The target is acetylglutamate kinase from Bacteroidota.

Target sequence: MKKLTIVKVGGKVIDEASALNAFLKSFSTLEGEKILIHGGGKIASDFGKKLGVEPKMIDGRRITDAETIDLVTMVYGGLVSKRIVSKLQALKVNAIGLTGADANVIPATKRPIGAIDYGFVGDVKPENINTEILKKLIDSGLIPVLAPLTHDGEGHMLNTNADTIAASVAAALAQQFEVKLIYCFEQPGVLSDFENKLVISEIKRAEVAGLKESGVINEGMLPKMDCALLALTHGAKSVRIGSFENLSALANDQSGTLISN

Starting minibinder sequence: GEVIISNLSDEELEKLAKKLVKRLYYTLDVDLPVEDIIDKIFAEDEEVKKLSEELVEKLKEAFYEALEKYGDKDLIKAVEEYR

All structures and binding effects described here are computed predictions, not measurements.

The first mutant is D29F. Binder Asp29, in the loop after the first helix, forms salt bridges with target Lys8 and Lys224 and lies against Phe185, close to the acidic Asp163 and Glu186. Predicted engagement of the target wanes sharply, and the starting design remains the parent. No reliable bound structure emerges. The two lysines probably need a carboxylate partner, which a bulky, uncharged ring cannot supply.

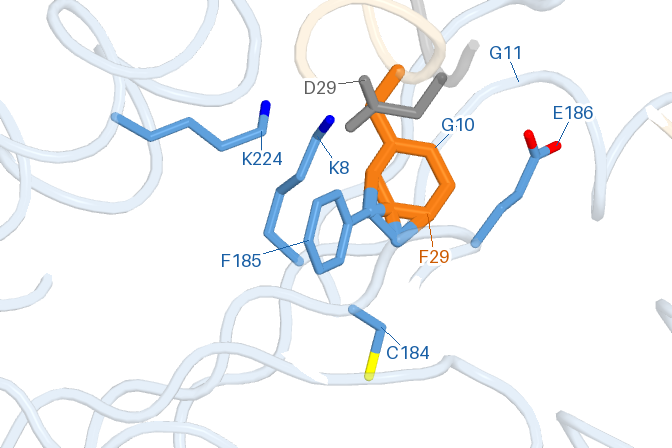
D29F near target Lys8, Phe185, Glu186 and Lys224, with the old side chain gray, the new one orange and target residues blue. Dashes in these pictures mark polar contacts in a single prediction; the text goes by what most predictions agree on, which may be fewer bonds.

Y25R replaces a first-helix tyrosine that hydrogen-bonds to target Gln187 and rests on Leu191 and Phe194. The variant shows greatly reduced predicted binding and is set aside. Its position on the target is uncertain. This largely nonpolar patch likely suits a flat aromatic ring better than a flexible, charged chain.

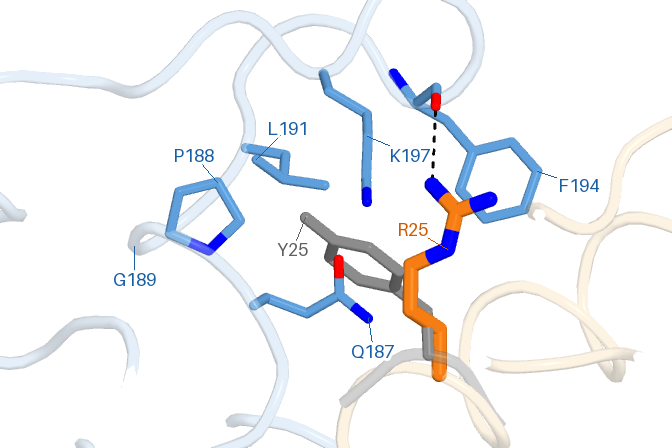
Y25R with target Gln187, Leu191 and Phe194.

In R23K/D36S, the outgoing Arg23 lies against target Glu219, while Asp36, in the binder's second helix, pairs with target Arg62. There is reason to expect that these replacements make binding weaker, so the parent stays. The complex cannot be modelled with confidence. Serine gives up a salt bridge and lysine offers less flat surface than arginine, but their effects cannot be separated.

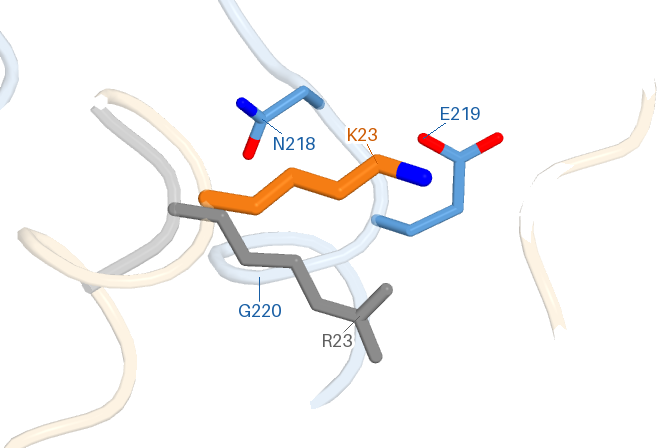
R23K with target Asn218, Glu219 and Gly220.

K22M/L28Y changes Lys22, which touches target Phe194 and hydrogen-bonds to the backbone of Gly215 and Val216, and loop residue Leu28, which touches target Glu186. Modelled engagement persists essentially unchanged, and the mutant is not kept. Met22 trades the hydrogen bonds for contact with target Asn218, while Tyr28 only grazes Glu186. The backbone of binder Lys19 and Arg23 also bonds to Asn218, so gains and losses may cancel.

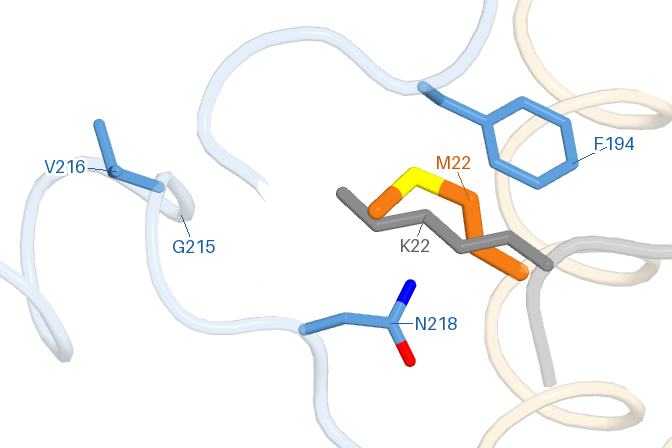
K22M with target Phe194, Gly215, Val216 and Asn218.

R23F/Y26F/L32I alters Arg23, beside target Glu219; Leu32, against target Arg62; and Tyr26, which sits among target Phe185, Val190, Asn218, Gly220 and Met221 and hydrogen-bonds to the Leu191 backbone. The variant shows much weaker computed binding and is dropped. It yields no dependable bound arrangement. Loss of the Tyr26 hydroxyl, and with it that hydrogen bond, is a plausible cause, though the other replacements may contribute.

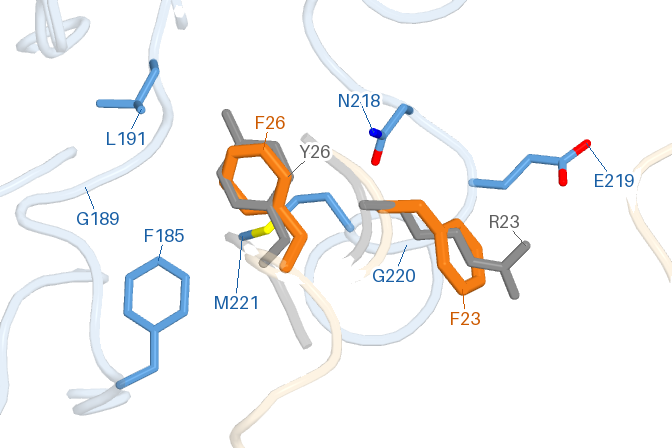
Y26F and R23F with target Phe185, Leu191, Glu219 and Met221.

R23Q/D36Y replaces the binder arginine lying on target Glu219 and the aspartate paired with target Arg62. There is reason to expect binding that is neither stronger nor weaker, and the parent is retained. Gln23 only brushes the target, Tyr36 settles on target Pro55 and Met57, and binder Lys40 reaches target Arg61. The Asp36 salt bridge thus seems dispensable, at least when new packing takes its place.

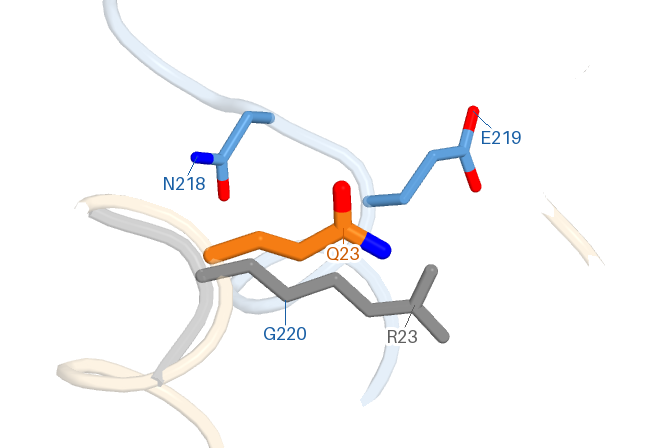
R23Q with target Asn218, Glu219 and Gly220.

I5L/K18E/L32D involves Ile5, which has no lasting target contact, Lys18, which pairs with target Glu195, and Leu32, which leans on target Arg62. The variant shows about the same predicted binding and is not carried forward. Leu5 stays clear of the target and Glu18 loses contact, while Asp32 forms a salt bridge with Arg62. One ion pair may simply compensate for the other.

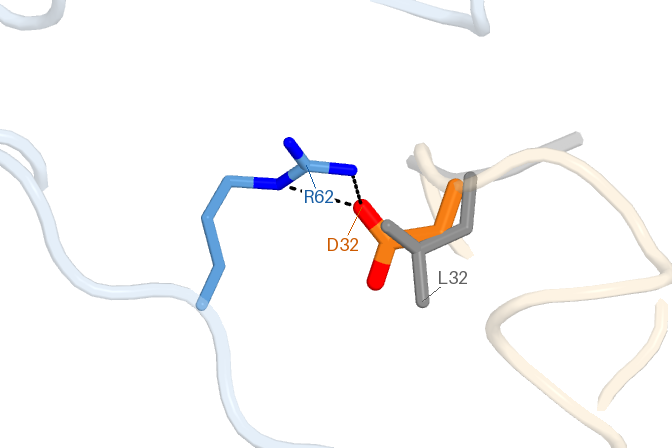
L32D with target Arg62.

Y25D/L28V removes the binder tyrosine resting on target Gln187, Leu191 and Phe194 and shortens the leucine beside target Glu186. Computed engagement falls steeply, leaving the parent in place. No credible complex is obtained. Val28 may share the blame, but together with Y25R the result suggests that a charge of either sign is a poor substitute for the ring at position 25.

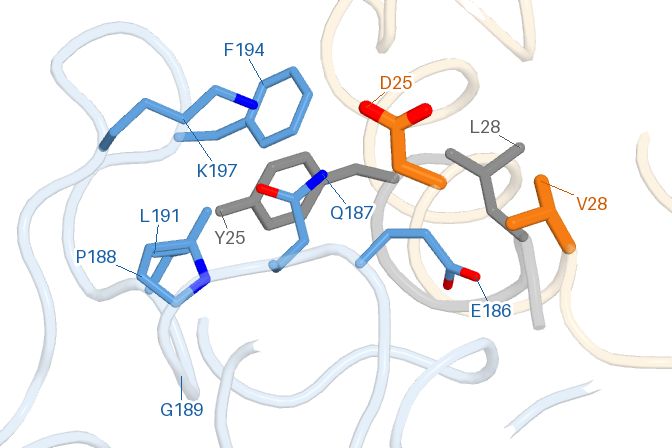
Y25D and L28V with target Glu186, Gln187, Leu191 and Phe194.

Y25W/Y70V changes that same tyrosine along with Tyr70, in the fourth helix, which touches target Phe194 and Glu195 and bonds through its backbone to Lys197. The variant shows improved predicted binding and becomes the parent. Trp25 keeps the contacts of tyrosine, adds a backbone hydrogen bond to target Gln187 and extends to Pro188 and Lys197. Val70 touches only Phe194. Broader coverage by the indole is the likelier source of the gain, although neither replacement is tested alone.

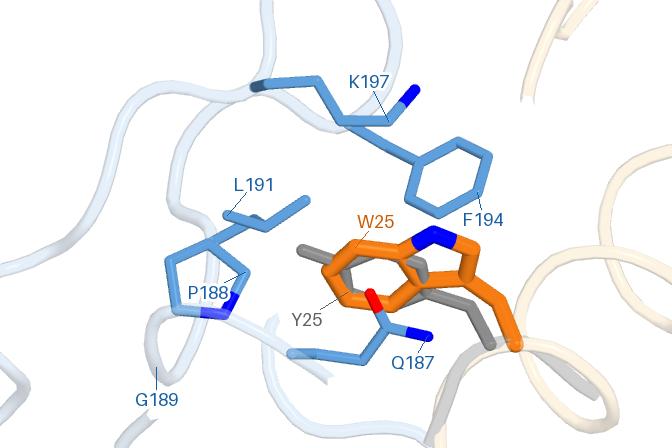
Y25W with target Gln187, Pro188, Leu191, Phe194 and Lys197.

In R23W/L32M/V70Y, the outgoing Arg23 lies on target Glu219 and Gly220 and forms a salt bridge with the former, Leu32 touches target Arg62, and Val70 touches target Phe194. There is reason to expect stronger binding, and this mutant is the new parent. Trp23 covers the same two residues without the salt bridge, and Met32 stays on Arg62. Tyr70 regains Glu195 and Lys197, while binder Lys18 and Val21 now meet Phe194. An indole may lie well over the exposed backbone at Gly220, but the credit cannot be divided among the three replacements.

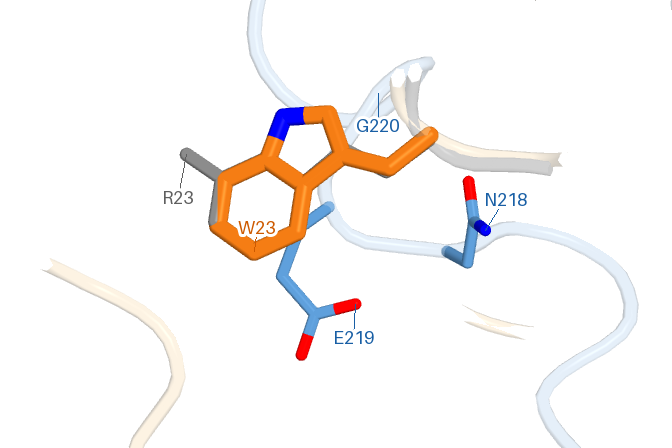
R23W with target Asn218, Glu219 and Gly220.

Y26A/V34L truncates the binder tyrosine held among target Phe185, Asn218, Gly220 and Met221 and enlarges Val34, which only skims target Lys42. Predicted engagement wanes markedly, and the mutant is discarded. Ala26 retains only Gly220 and Met221, with no hydrogen bond to the target's Leu191 backbone, and Leu34 makes no stable contact. Binder Trp25 also loses Leu191. The space vacated by the tyrosine probably accounts for most of the decline.

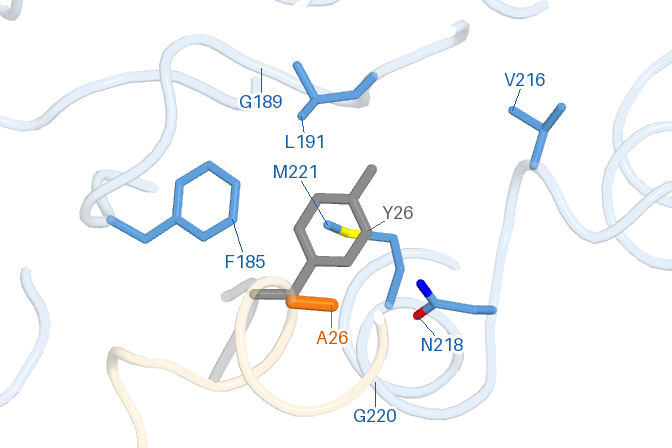
Y26A with target Phe185, Leu191, Asn218, Gly220 and Met221.

V21W replaces a first-helix valine that rests on target Phe194. The variant shows reduced computed binding, so the parent stands. Trp21 has no persistent target contact, and binder Lys18 also leaves Phe194. New contacts from binder Asp72 to target Lys12 and from binder Ile76 to Phe194 apparently do not compensate. The indole may be too large to fit where valine does.

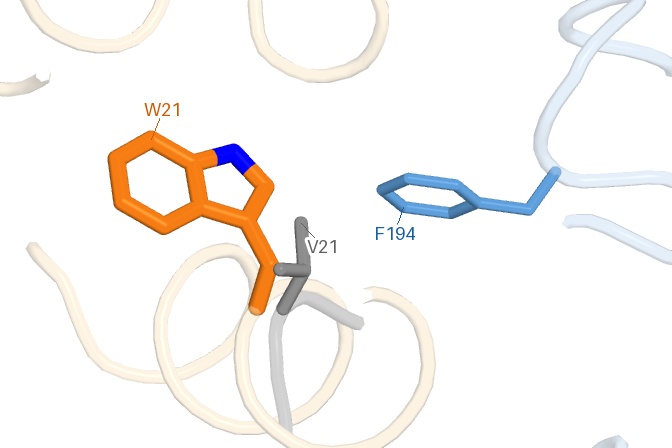
V21W with target Phe194.

K22Q replaces the binder lysine that touches target Phe194 and Asn218 and bonds to the backbone of Gly215 and Val216. There is reason to expect that it makes binding stronger, and it is carried forward. Gln22 keeps the packing and hydrogen-bonds to Asn218 instead. The backbone of binder Lys19 and Trp23 also bonds to Asn218, and Lys19 pairs with target Glu219. The amide seems to secure the helix against this target loop through a bond that the earlier methionine could not make.

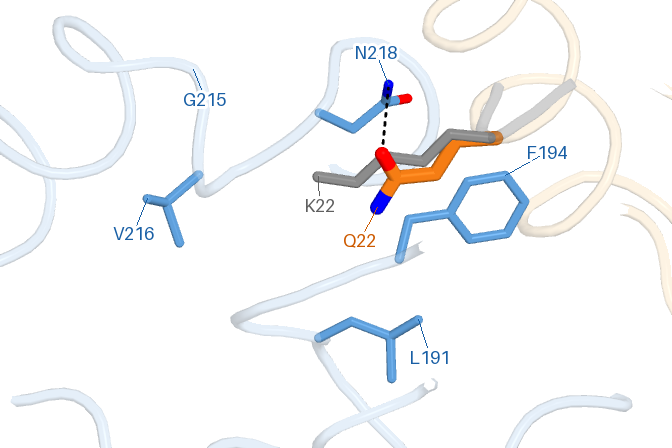
K22Q with target Phe194, Gly215, Val216 and Asn218.

K19R/W25Y/E80N changes Lys19, which engages target Asn218 and Glu219, Trp25, which spans target Gln187, Pro188, Leu191, Phe194 and Lys197, and Glu80, which has no regular target contact. Modelled engagement wanes, and the parent is unchanged. Arg19 keeps the Glu219 salt bridge but not the bond to Asn218, Tyr25 misses Pro188 and Lys197, and Asn80 remains off the interface. Both the smaller ring and the looser hold on Asn218 could matter.

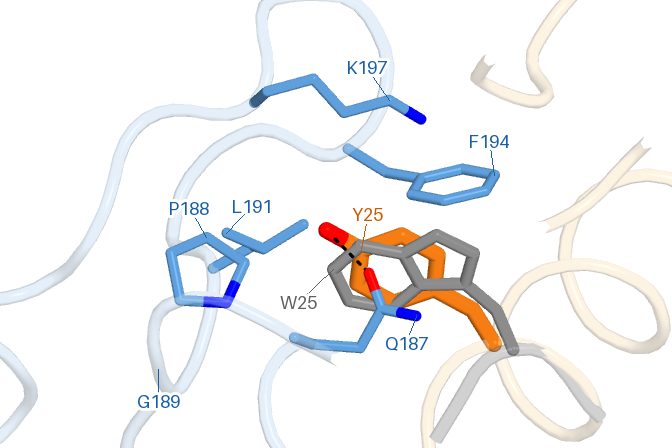
W25Y with target Gln187, Pro188, Leu191, Phe194 and Lys197.

V21A/W25Y shrinks two binder residues that share target Phe194, with Trp25 also covering Gln187, Pro188, Leu191 and Lys197. The variant shows reduced predicted binding and is not adopted. Ala21 scarcely reaches Phe194, Tyr25 lacks Pro188 and Leu191, and binder Lys19 loses its bonds to target Asn218 and Glu219. Thinner packing around Phe194 may loosen the whole helix.

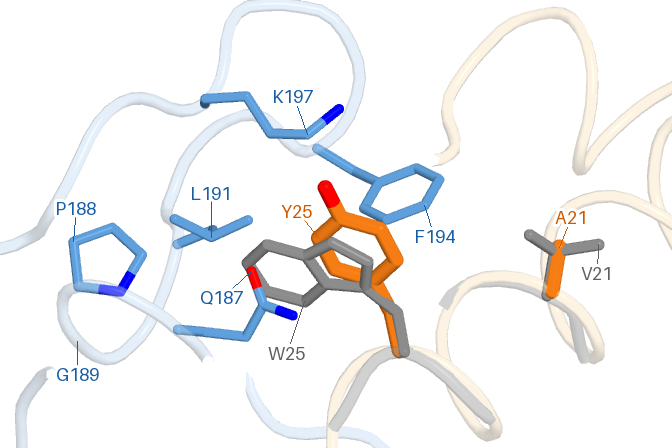
W25Y and V21A with target Gln187, Pro188, Leu191 and Phe194.

K19R/W25Y replaces the binder lysine bonded to target Asn218 and Glu219 and the tryptophan lying across target Gln187, Pro188 and Phe194. There is reason to expect weaker binding, and the parent is kept. Arg19 makes only glancing contact with Asn218, and binder Trp23 loses its backbone bond there. Tyr25 keeps every partner but Pro188. All three returns to tyrosine lose Pro188 and fare worse, which supports tryptophan, although each includes another replacement.

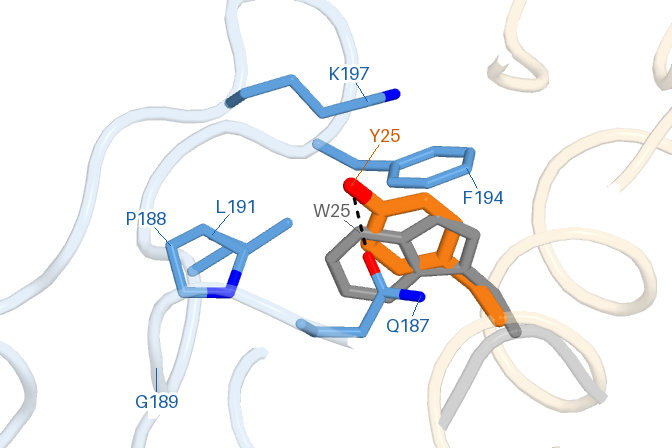
W25Y with target Gln187, Pro188, Leu191, Phe194 and Lys197.

The best design overall carries K22Q/R23W/Y25W/L32M, with Tyr70 restored. It has a confidently modelled interface and is predicted to bind far better than the starting design.

Final sequence: GEVIISNLSDEELEKLAKKLVQWLWYTLDVDMPVEDIIDKIFAEDEEVKKLSEELVEKLKEAFYEALEKYGDKDLIKAVEEYR

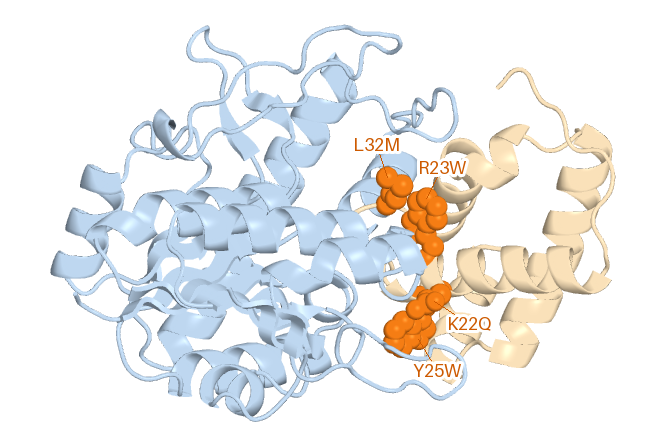
The final complex, with the target pale blue, the binder pale orange and side chains that differ from the start as orange spheres.

The predictions favor an interface carried by the end of the binder's first helix and the loop that follows. They favor aspartate at 29, facing target Lys8 and Lys224; tyrosine at 26, filling the space by target Phe185 and Met221 and bonding to the Leu191 backbone; and a large aromatic at 25, preferably tryptophan, across target Gln187, Pro188, Leu191 and Phe194. Valine at 21 suits target Phe194, and glutamine at 22 suits target Asn218. Lys19, Trp23, Met32 and Tyr70 are worth keeping in the binder, though their individual value is not established. Positions 18, 32 and 36 appear more forgiving, since salt bridges there come and go in mutants with little net change. The predictions argue against a charge at 25, a bulky nonpolar residue at 29 and tryptophan at 21, and, less certainly, against removing the ring or hydroxyl at 26, shrinking 21 or placing arginine at 19.